The target is a STAS domain-containing protein from Nitrospira.

Target sequence: MYVDQRHLGDVVILDCCGRFDETDHSNFMNQIENLQGQGLTTVVLNLTSLYFLDPKVISLLHFAHEFLQSSGGSLSLVSPLSAVQNELNLANIPDSIPTYPTLYDALHRPYTFDKKNTPVAETALA

Starting nanobody, numbered sequentially along the chain: QVQLVESGGGLVQPGGSLRLSCAASGFTAPIFIMAWFRQAPGKEREGVSWLRSYDGEATYVDSVKDRFTISRHNANNTVYLQMNMLKPEDTAIYYCAAKVTFSGGGFDEEFAYWGQGTQVTVSS

Modelled complex:
């Protein structure tokens, strides 16, 4: 997987290209931990250019989300309709990690989950 | 307050079995690795086994491979070490350790949280 990092204020966008599998675990978590160490804990994972996501990566996404939340931030996903989105849906990822069809939606119409796991709107990130 | 509490140690005959438990509480960040170490009398503390929490990948030192099994209870941050076919050389204080950071890379340099230990004695 190739990952390009962009900054929009305090928001970090990770543009992921190619395939996301077990060989990417260390590099991915190193990036997340380095961002957290810089105080950058609002992370948008842009999967638009990803053509494959290994089911074994699902637990890593949950861990990264919990890690960022422990620092007051969050992980969110941009995933258009694709085989990758189907894999995320099979794993019920959208039930616990905010998932958007476009980067525009992630930045301008963000949501989170209340104590009843009901989606609630948040202040725009951009 | 962060705590790791080991239990399940005791005296057992060679060839016997014990199951150690480590209950983790008070962590605000998710635990990255839970591990077991041991220290025999007069020896340096050594790693025994570790479990990567998010995917369950387990690693063992050669001396315990195929005899020990590390596992996790999903609901309560409890890690177990099932020890079978115990030998006198397994006699040691067994410590639970936890790592919440991913950086550092090395097994030995990144464990910031430790339990008080539980004694395992294998003697005829």
């Amino acid at each position: 997987m190739y990952v390009d990092q962009r900054h929009l204020g305090d928001v970090v966008i990770l543009d992921c290209c190619g395939r996301f599998d077990e060989t990417d675990h260390s590099n991915f978590m190193n990036q997340i931990e380095n961002l957290q160490g810089q105080g950058l804990t609002t992370v948008v994972l842009n999967l638009t250019s990803l053509y494959f996501l290994d089911p074994k990566v699902i637990s890593l996404l949950h861990f990264a989300h919990e890690f960022l939340q422990s620092s007051g931030g969050s992980l969110s996903l941009v995933s258009p309709l694709s085989a990758v989105q189907n894999e995320l849906n099979l794993a019920n990822i959208p039930d616990s990690i905010p998932t958007y069809p476009t980067l525009y939606d992630a930045l301008h119409r963000p949501y989170t989950f209340d104590k009843k796991n009901t989606p609630v709107a948040e202040t725009a990130l951009a | 307050q962060v705590q790791l509490v080991e239990s399940g140690g005791g005296l057992v005959q060679p060839g016997g079995s014990l199951r150690l438990s480590c209950a983790a509480s008070g962590f605000t960040a998710p635990i990255f690795i839970m591990a077991w170490f041991r220290q025999a009398p007069g020896k340096e503390r050594e790693g025994v086994s570790w479990l990567r929490s998010y995917d369950g990948e387990a690693t063992y030192v050669d001396s315990v491979k195929d005899r020990f099994t590390i596992s996790r209870h999903n609901a309560n941050n409890t890690v177990y070490l099932q020890m079978n076919m115990l030998k006198p050389e397994d006699t040691a204080i067994y410590y639970c350790a936890a790592k919440v950071t991913f950086s550092g890379g090395g097994f030995d340099e990144e464990f910031a949280y430790w339990g008080q230990g539980t004694q395992v004695t294998v003697s005829s």

Every structure and outcome described here came from computation, so the verdicts reflect predicted interface quality and not measured binding.

Round 1 made the substitution I31L in the nanobody's CDR1, and it scored below the starting design. Isoleucine and leucine both only grazed the target's F63, so the contacts did not explain the drop. The starting design remained the current lead.

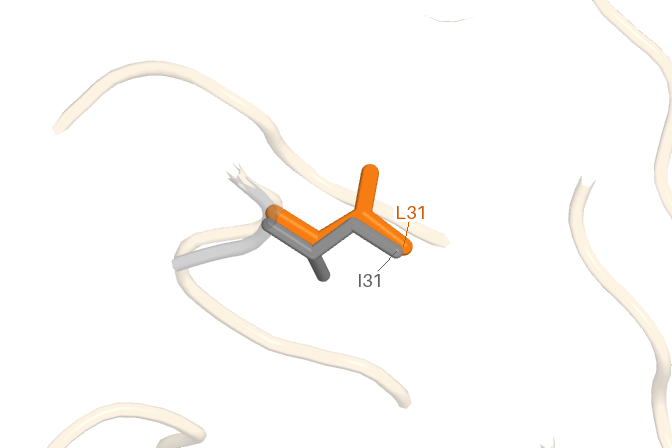
I31L is shown with no target residue near enough to draw; close-ups color the old side chain gray, the new one orange and target residues blue. The close-ups each come from a single predicted structure, whose polar contacts are dashed; only those that persist from model to model count as bonds in the text.

Round 2 tried D55L in CDR2, which scored far below the current lead. The aspartate had lain at the edge of the target's H25 and S59, and with leucine the complex could not be modelled confidently. A hydrophobic side chain was probably a poor partner for these polar neighbors.

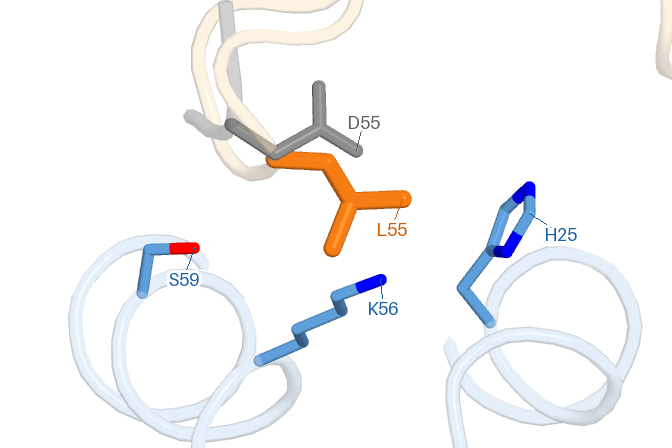
D55L is shown with target residues H25, K56 and S59.

Round 3 combined R52D in CDR2 with V100S in CDR3, and the modelled interface deteriorated sharply. R52 had only brushed the target's H25, and V100 its F67, yet the variant had no reliable binding geometry. Either the charge reversal or the loss of a hydrophobic side chain could have unsettled the loops.

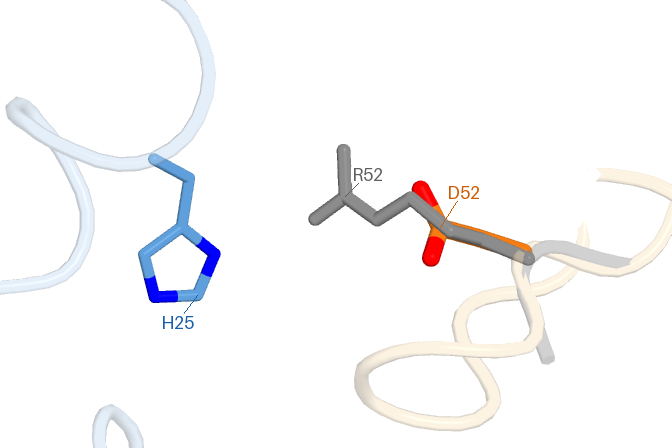
R52D is shown with target H25, the variant laid onto the earlier design's pose.

In round 4, F102N in CDR3 outperformed the current lead in silico. The phenylalanine had packed against the target's M29 and E33, with a backbone hydrogen bond to E33. Asparagine kept that bond and added one to the target's N30, suggesting that this spot suited an amide better than a ring.

Elsewhere, the binder's F32 gained packing against target M29 and F67, and its S53 against F63, while its Y54 lost a hydrogen bond to H25 and packing against S59. F102N was carried forward.

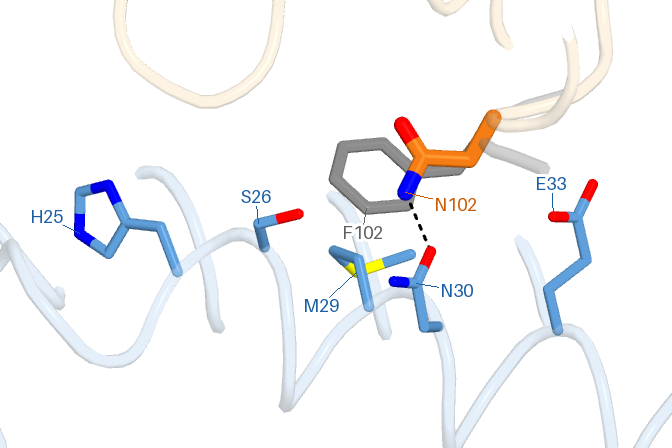
F102N is shown with target residues H25, S26, M29, N30 and E33.

Round 5 paired T28N in CDR1 with Y54I in CDR2 and scored far below the current lead, with no dependable model of the complex. T28 had made only a glancing contact with the target's S70. Y54 had lain against target H25, M29, L60 and F63, its backbone hydrogen-bonded to S59. Losing that broad ring was the likelier cause, although the pairing left this unproven.

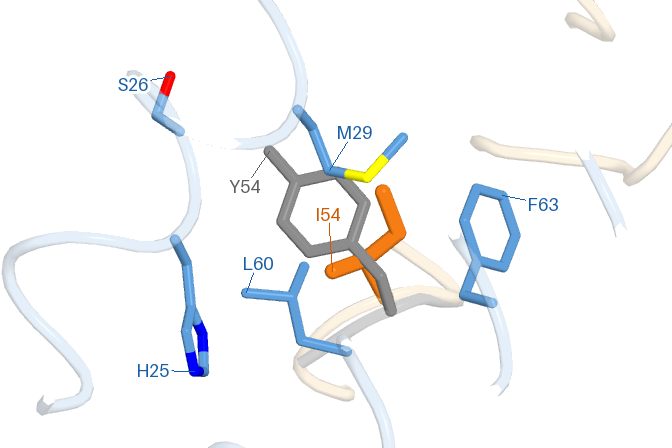
Y54I is shown on the earlier design's pose with target residues H25, S26, M29, L60 and F63.

With P30S in CDR1, round 6 underperformed heavily in silico. The proline had nestled against the target's F63, E66 and F67, whereas the serine variant could not be placed with confidence. Proline offers a compact nonpolar ring and restrains the backbone, and serine would have supplied neither property.

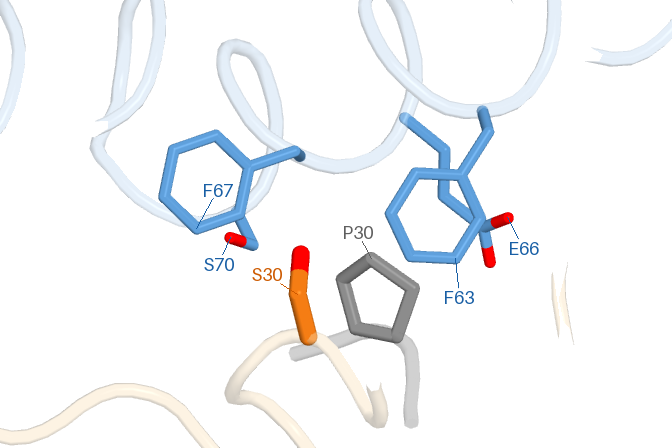
P30S is shown on the earlier design's pose with target residues F63, E66, F67 and S70.

Round 7 introduced S53V in CDR2, and the modelled interface improved. Both residues packed against the target's F63, but valine's methyl groups were plausibly a better match for an aromatic ring than serine's hydroxyl. Next door, the binder's Y54 gained a backbone-to-backbone hydrogen bond with target L60. The current lead now carried S53V/F102N.

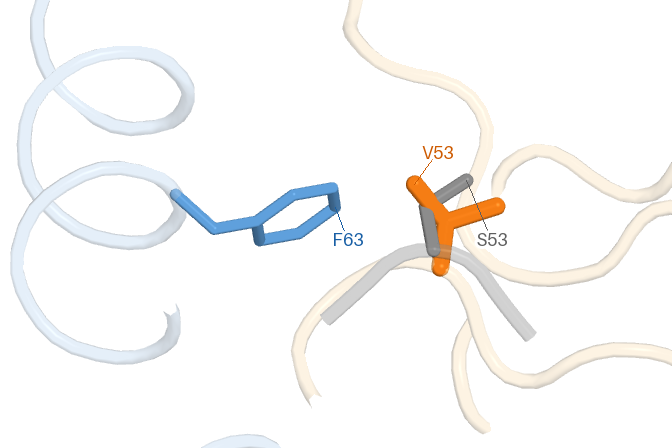
S53V is shown with target F63.

Round 8 tested P30H, which scored far below the current lead. Proline's fit against the target's F63, E66 and F67 gave way to an uncertain placement of the nanobody. Since both a small polar residue and a larger aromatic one had fared badly, the site seemed to depend on proline's particular shape or rigidity.

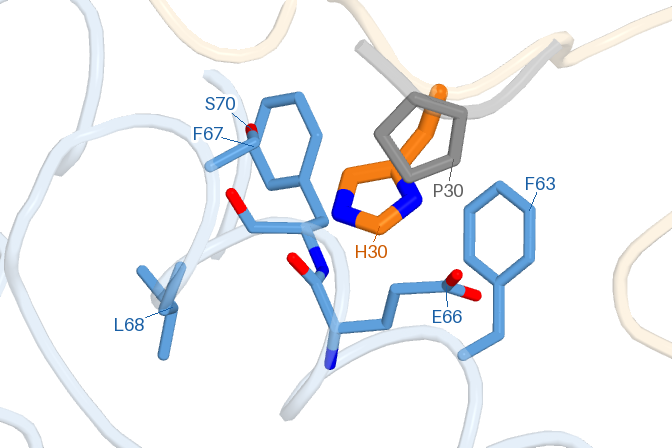
P30H is shown on the earlier design's pose with target residues F63, E66, F67, L68 and S70.

In round 9, Y54D made the modelled interface deteriorate severely. Tyrosine had covered the target's H25, M29, L60 and F63 and made backbone hydrogen bonds with S59 and L60, but aspartate yielded no trustworthy complex. A short, charged side chain would have left this largely hydrophobic patch uncovered and been costly to bury.

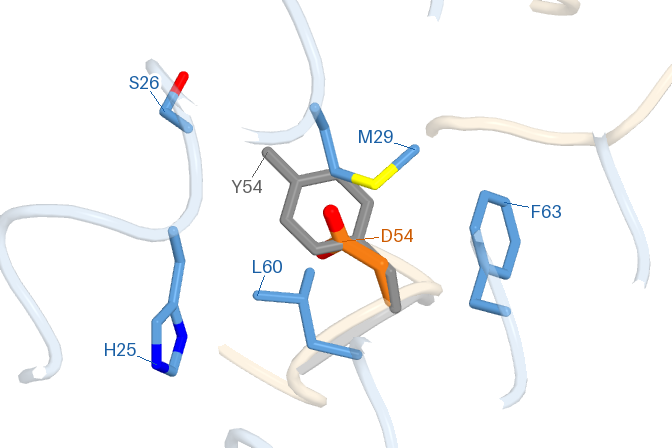
Y54D is shown on the earlier design's pose with target residues H25, S26, M29, L60 and F63.

Round 10 brought T101Y into CDR3 and underperformed by a wide margin in silico. In the current lead, the threonine only skimmed the target's E33, but with tyrosine no convincing arrangement emerged. A residue with little contact may still have little room, and the large ring perhaps crowded the interface or bent the loop.

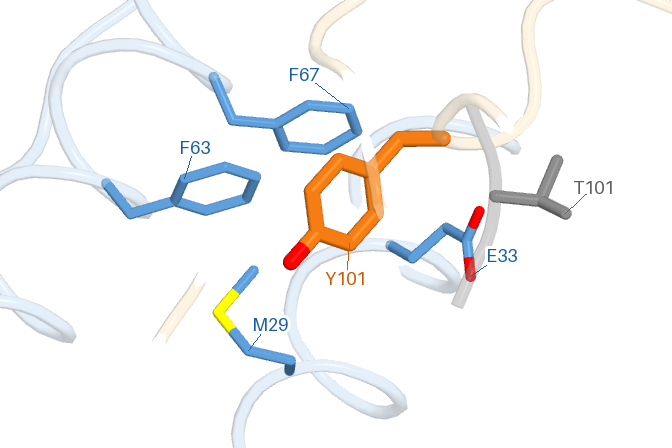
T101Y is shown on the earlier design's pose with target residues M29, E33, F63 and F67.

N102Q, in round 11, scored about level with the current lead. The asparagine was by then hydrogen-bonded to the target's N30 and the backbone of S26, and through its own backbone to E33. Glutamine reproduced these bonds, and the binder's T101 gained one to target E33. The site apparently accepted a neutral amide of either length, and N102 was retained.

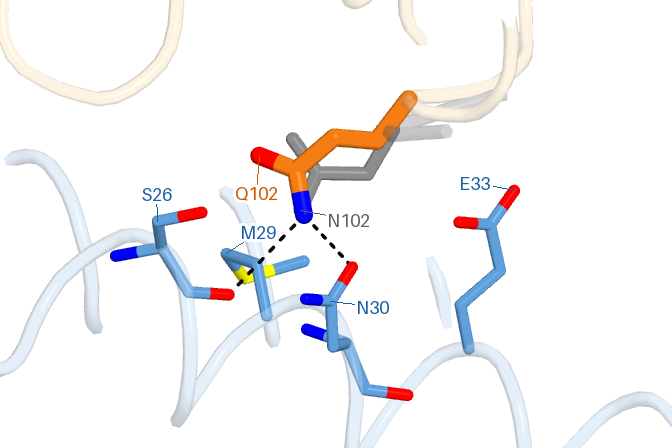
N102Q is shown with target residues S26, M29, N30 and E33.

Round 12 joined I31L with D55A and scored far below the current lead, leaving the binding geometry unresolved. I31 had been marginal to the target's F63, but D55 now packed against the target's H25 and hydrogen-bonded to it, a bond that alanine's side chain cannot make. Because I31L alone had already lowered the score in the starting design, both substitutions may have contributed.

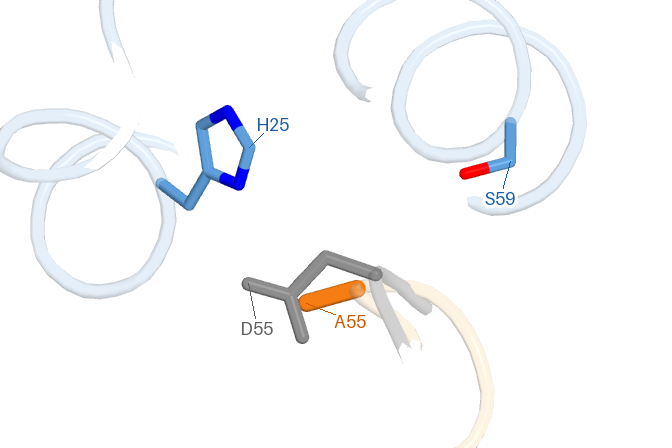
D55A is shown on the earlier design's pose with target residues H25 and S59.

Round 13 tried N102R, and the modelled interface deteriorated drastically. In place of asparagine's hydrogen bonds to the target's S26, N30 and E33, there was no credible complex. Arginine might have been expected to pair with the acidic E33, but its length and charge probably fitted poorly where phenylalanine, asparagine and glutamine had all been accommodated.

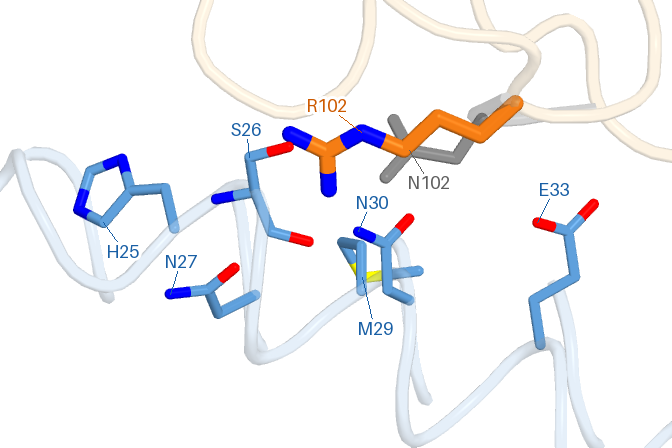
N102R is shown on the earlier design's pose with target residues H25, S26, N27, M29, N30 and E33.

In round 14, Y54W scored far below the current lead. Tryptophan kept tyrosine's packing against the target's H25, L60 and F63 and the backbone bond to S59, but lost the M29 contact and the backbone bond with L60. The binder's V53 also stopped packing against target F63, and its D55 against H25. The larger ring appeared to nudge CDR2 out of place, so aromatic character alone was not enough.

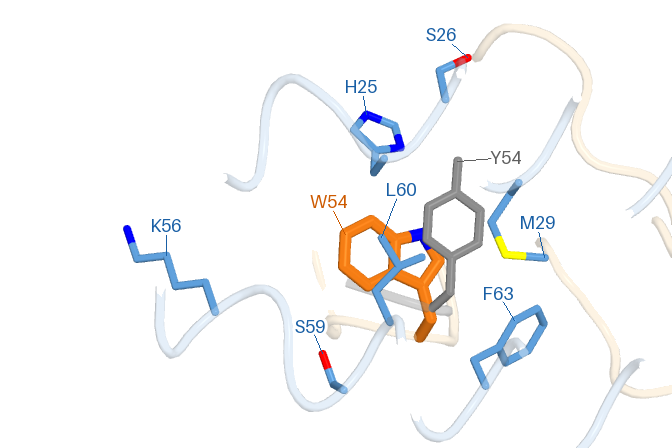
Y54W is shown with target residues H25, S26, M29, K56, S59, L60 and F63.

Round 15 made V100L/F111Y in CDR3, which outperformed the current lead in silico. Position 100 only brushed the target's E33 before and after, and position 111 had no persistent target contact with either ring. The contacts did not account for the gain, and neither substitution could be credited alone, though better internal support of the loop was one possibility. Both were carried forward.

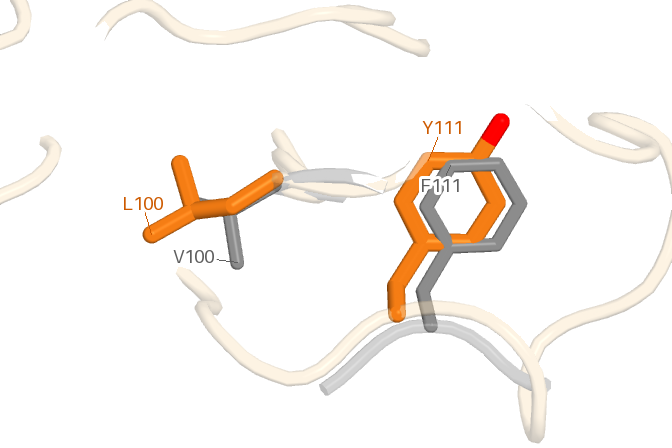
V100L/F111Y is shown, with no target residue near enough to draw.

Round 16 tested D55E, and it underperformed badly in silico. Aspartate had packed against and hydrogen-bonded to the target's H25, while glutamate produced no reliable model despite having the same charge. Taken with the leucine and alanine variants, this suggested that the position needed a polar group at just aspartate's reach.

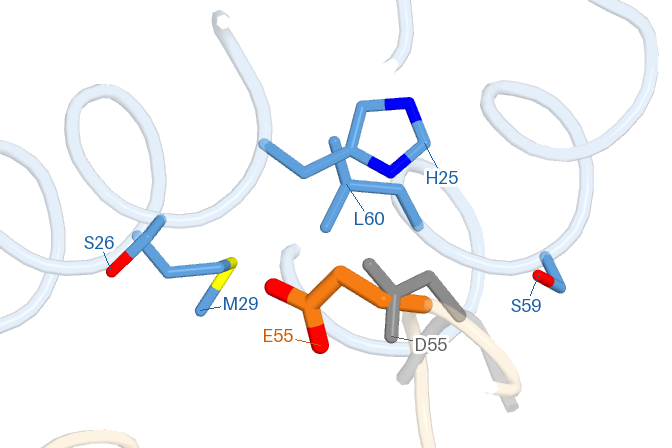
D55E is shown on the earlier design's pose with target residues H25, S26, M29, S59 and L60.

The best design overall carried S53V/V100L/F102N/F111Y. It scored far above the starting nanobody, and its interface was predicted with confidence.

Final sequence: QVQLVESGGGLVQPGGSLRLSCAASGFTAPIFIMAWFRQAPGKEREGVSWLRVYDGEATYVDSVKDRFTISRHNANNTVYLQMNMLKPEDTAIYYCAAKLTNSGGGFDEEYAYWGQGTQVTVSS

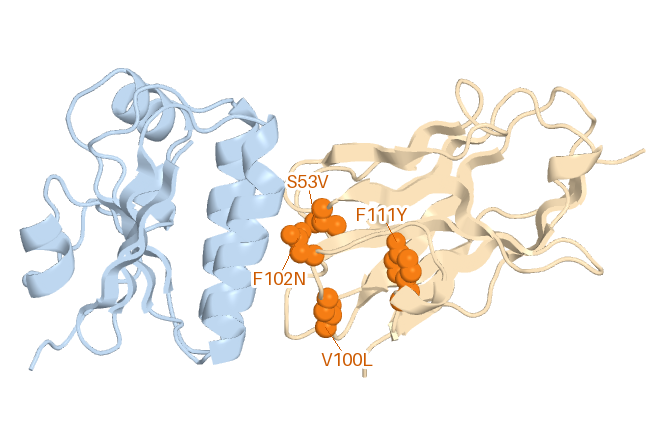
The whole final complex is shown with the target pale blue, the binder pale orange and the side chains that differ from the start as orange spheres.

For this target, the predictions favored a binder that closely covered the hydrophobic helical surface formed by M29, L60, F63 and F67. On the nanobody, that meant a compact, rigid proline at 30, a phenylalanine at 32 (never varied), a small hydrophobic valine at 53, and a tyrosine at 54 whose backbone could bond with target S59 and L60. The polar contacts called for well-placed partners: aspartate at 55 for target H25, and a neutral amide at 102 for target S26 and N30, with its backbone bonded to E33. Away from the main contacts, L100 and Y111 were favored as a pair.

The predictions argued against replacing the binder's P30 or D55, putting a charged or bulkier residue at 54, or placing tyrosine at 101 or arginine at 102. Even conservative substitutions such as I31L, Y54W and D55E lowered the predicted interface quality, so the target appeared to want the exact size and shape of a side chain as much as its chemical class.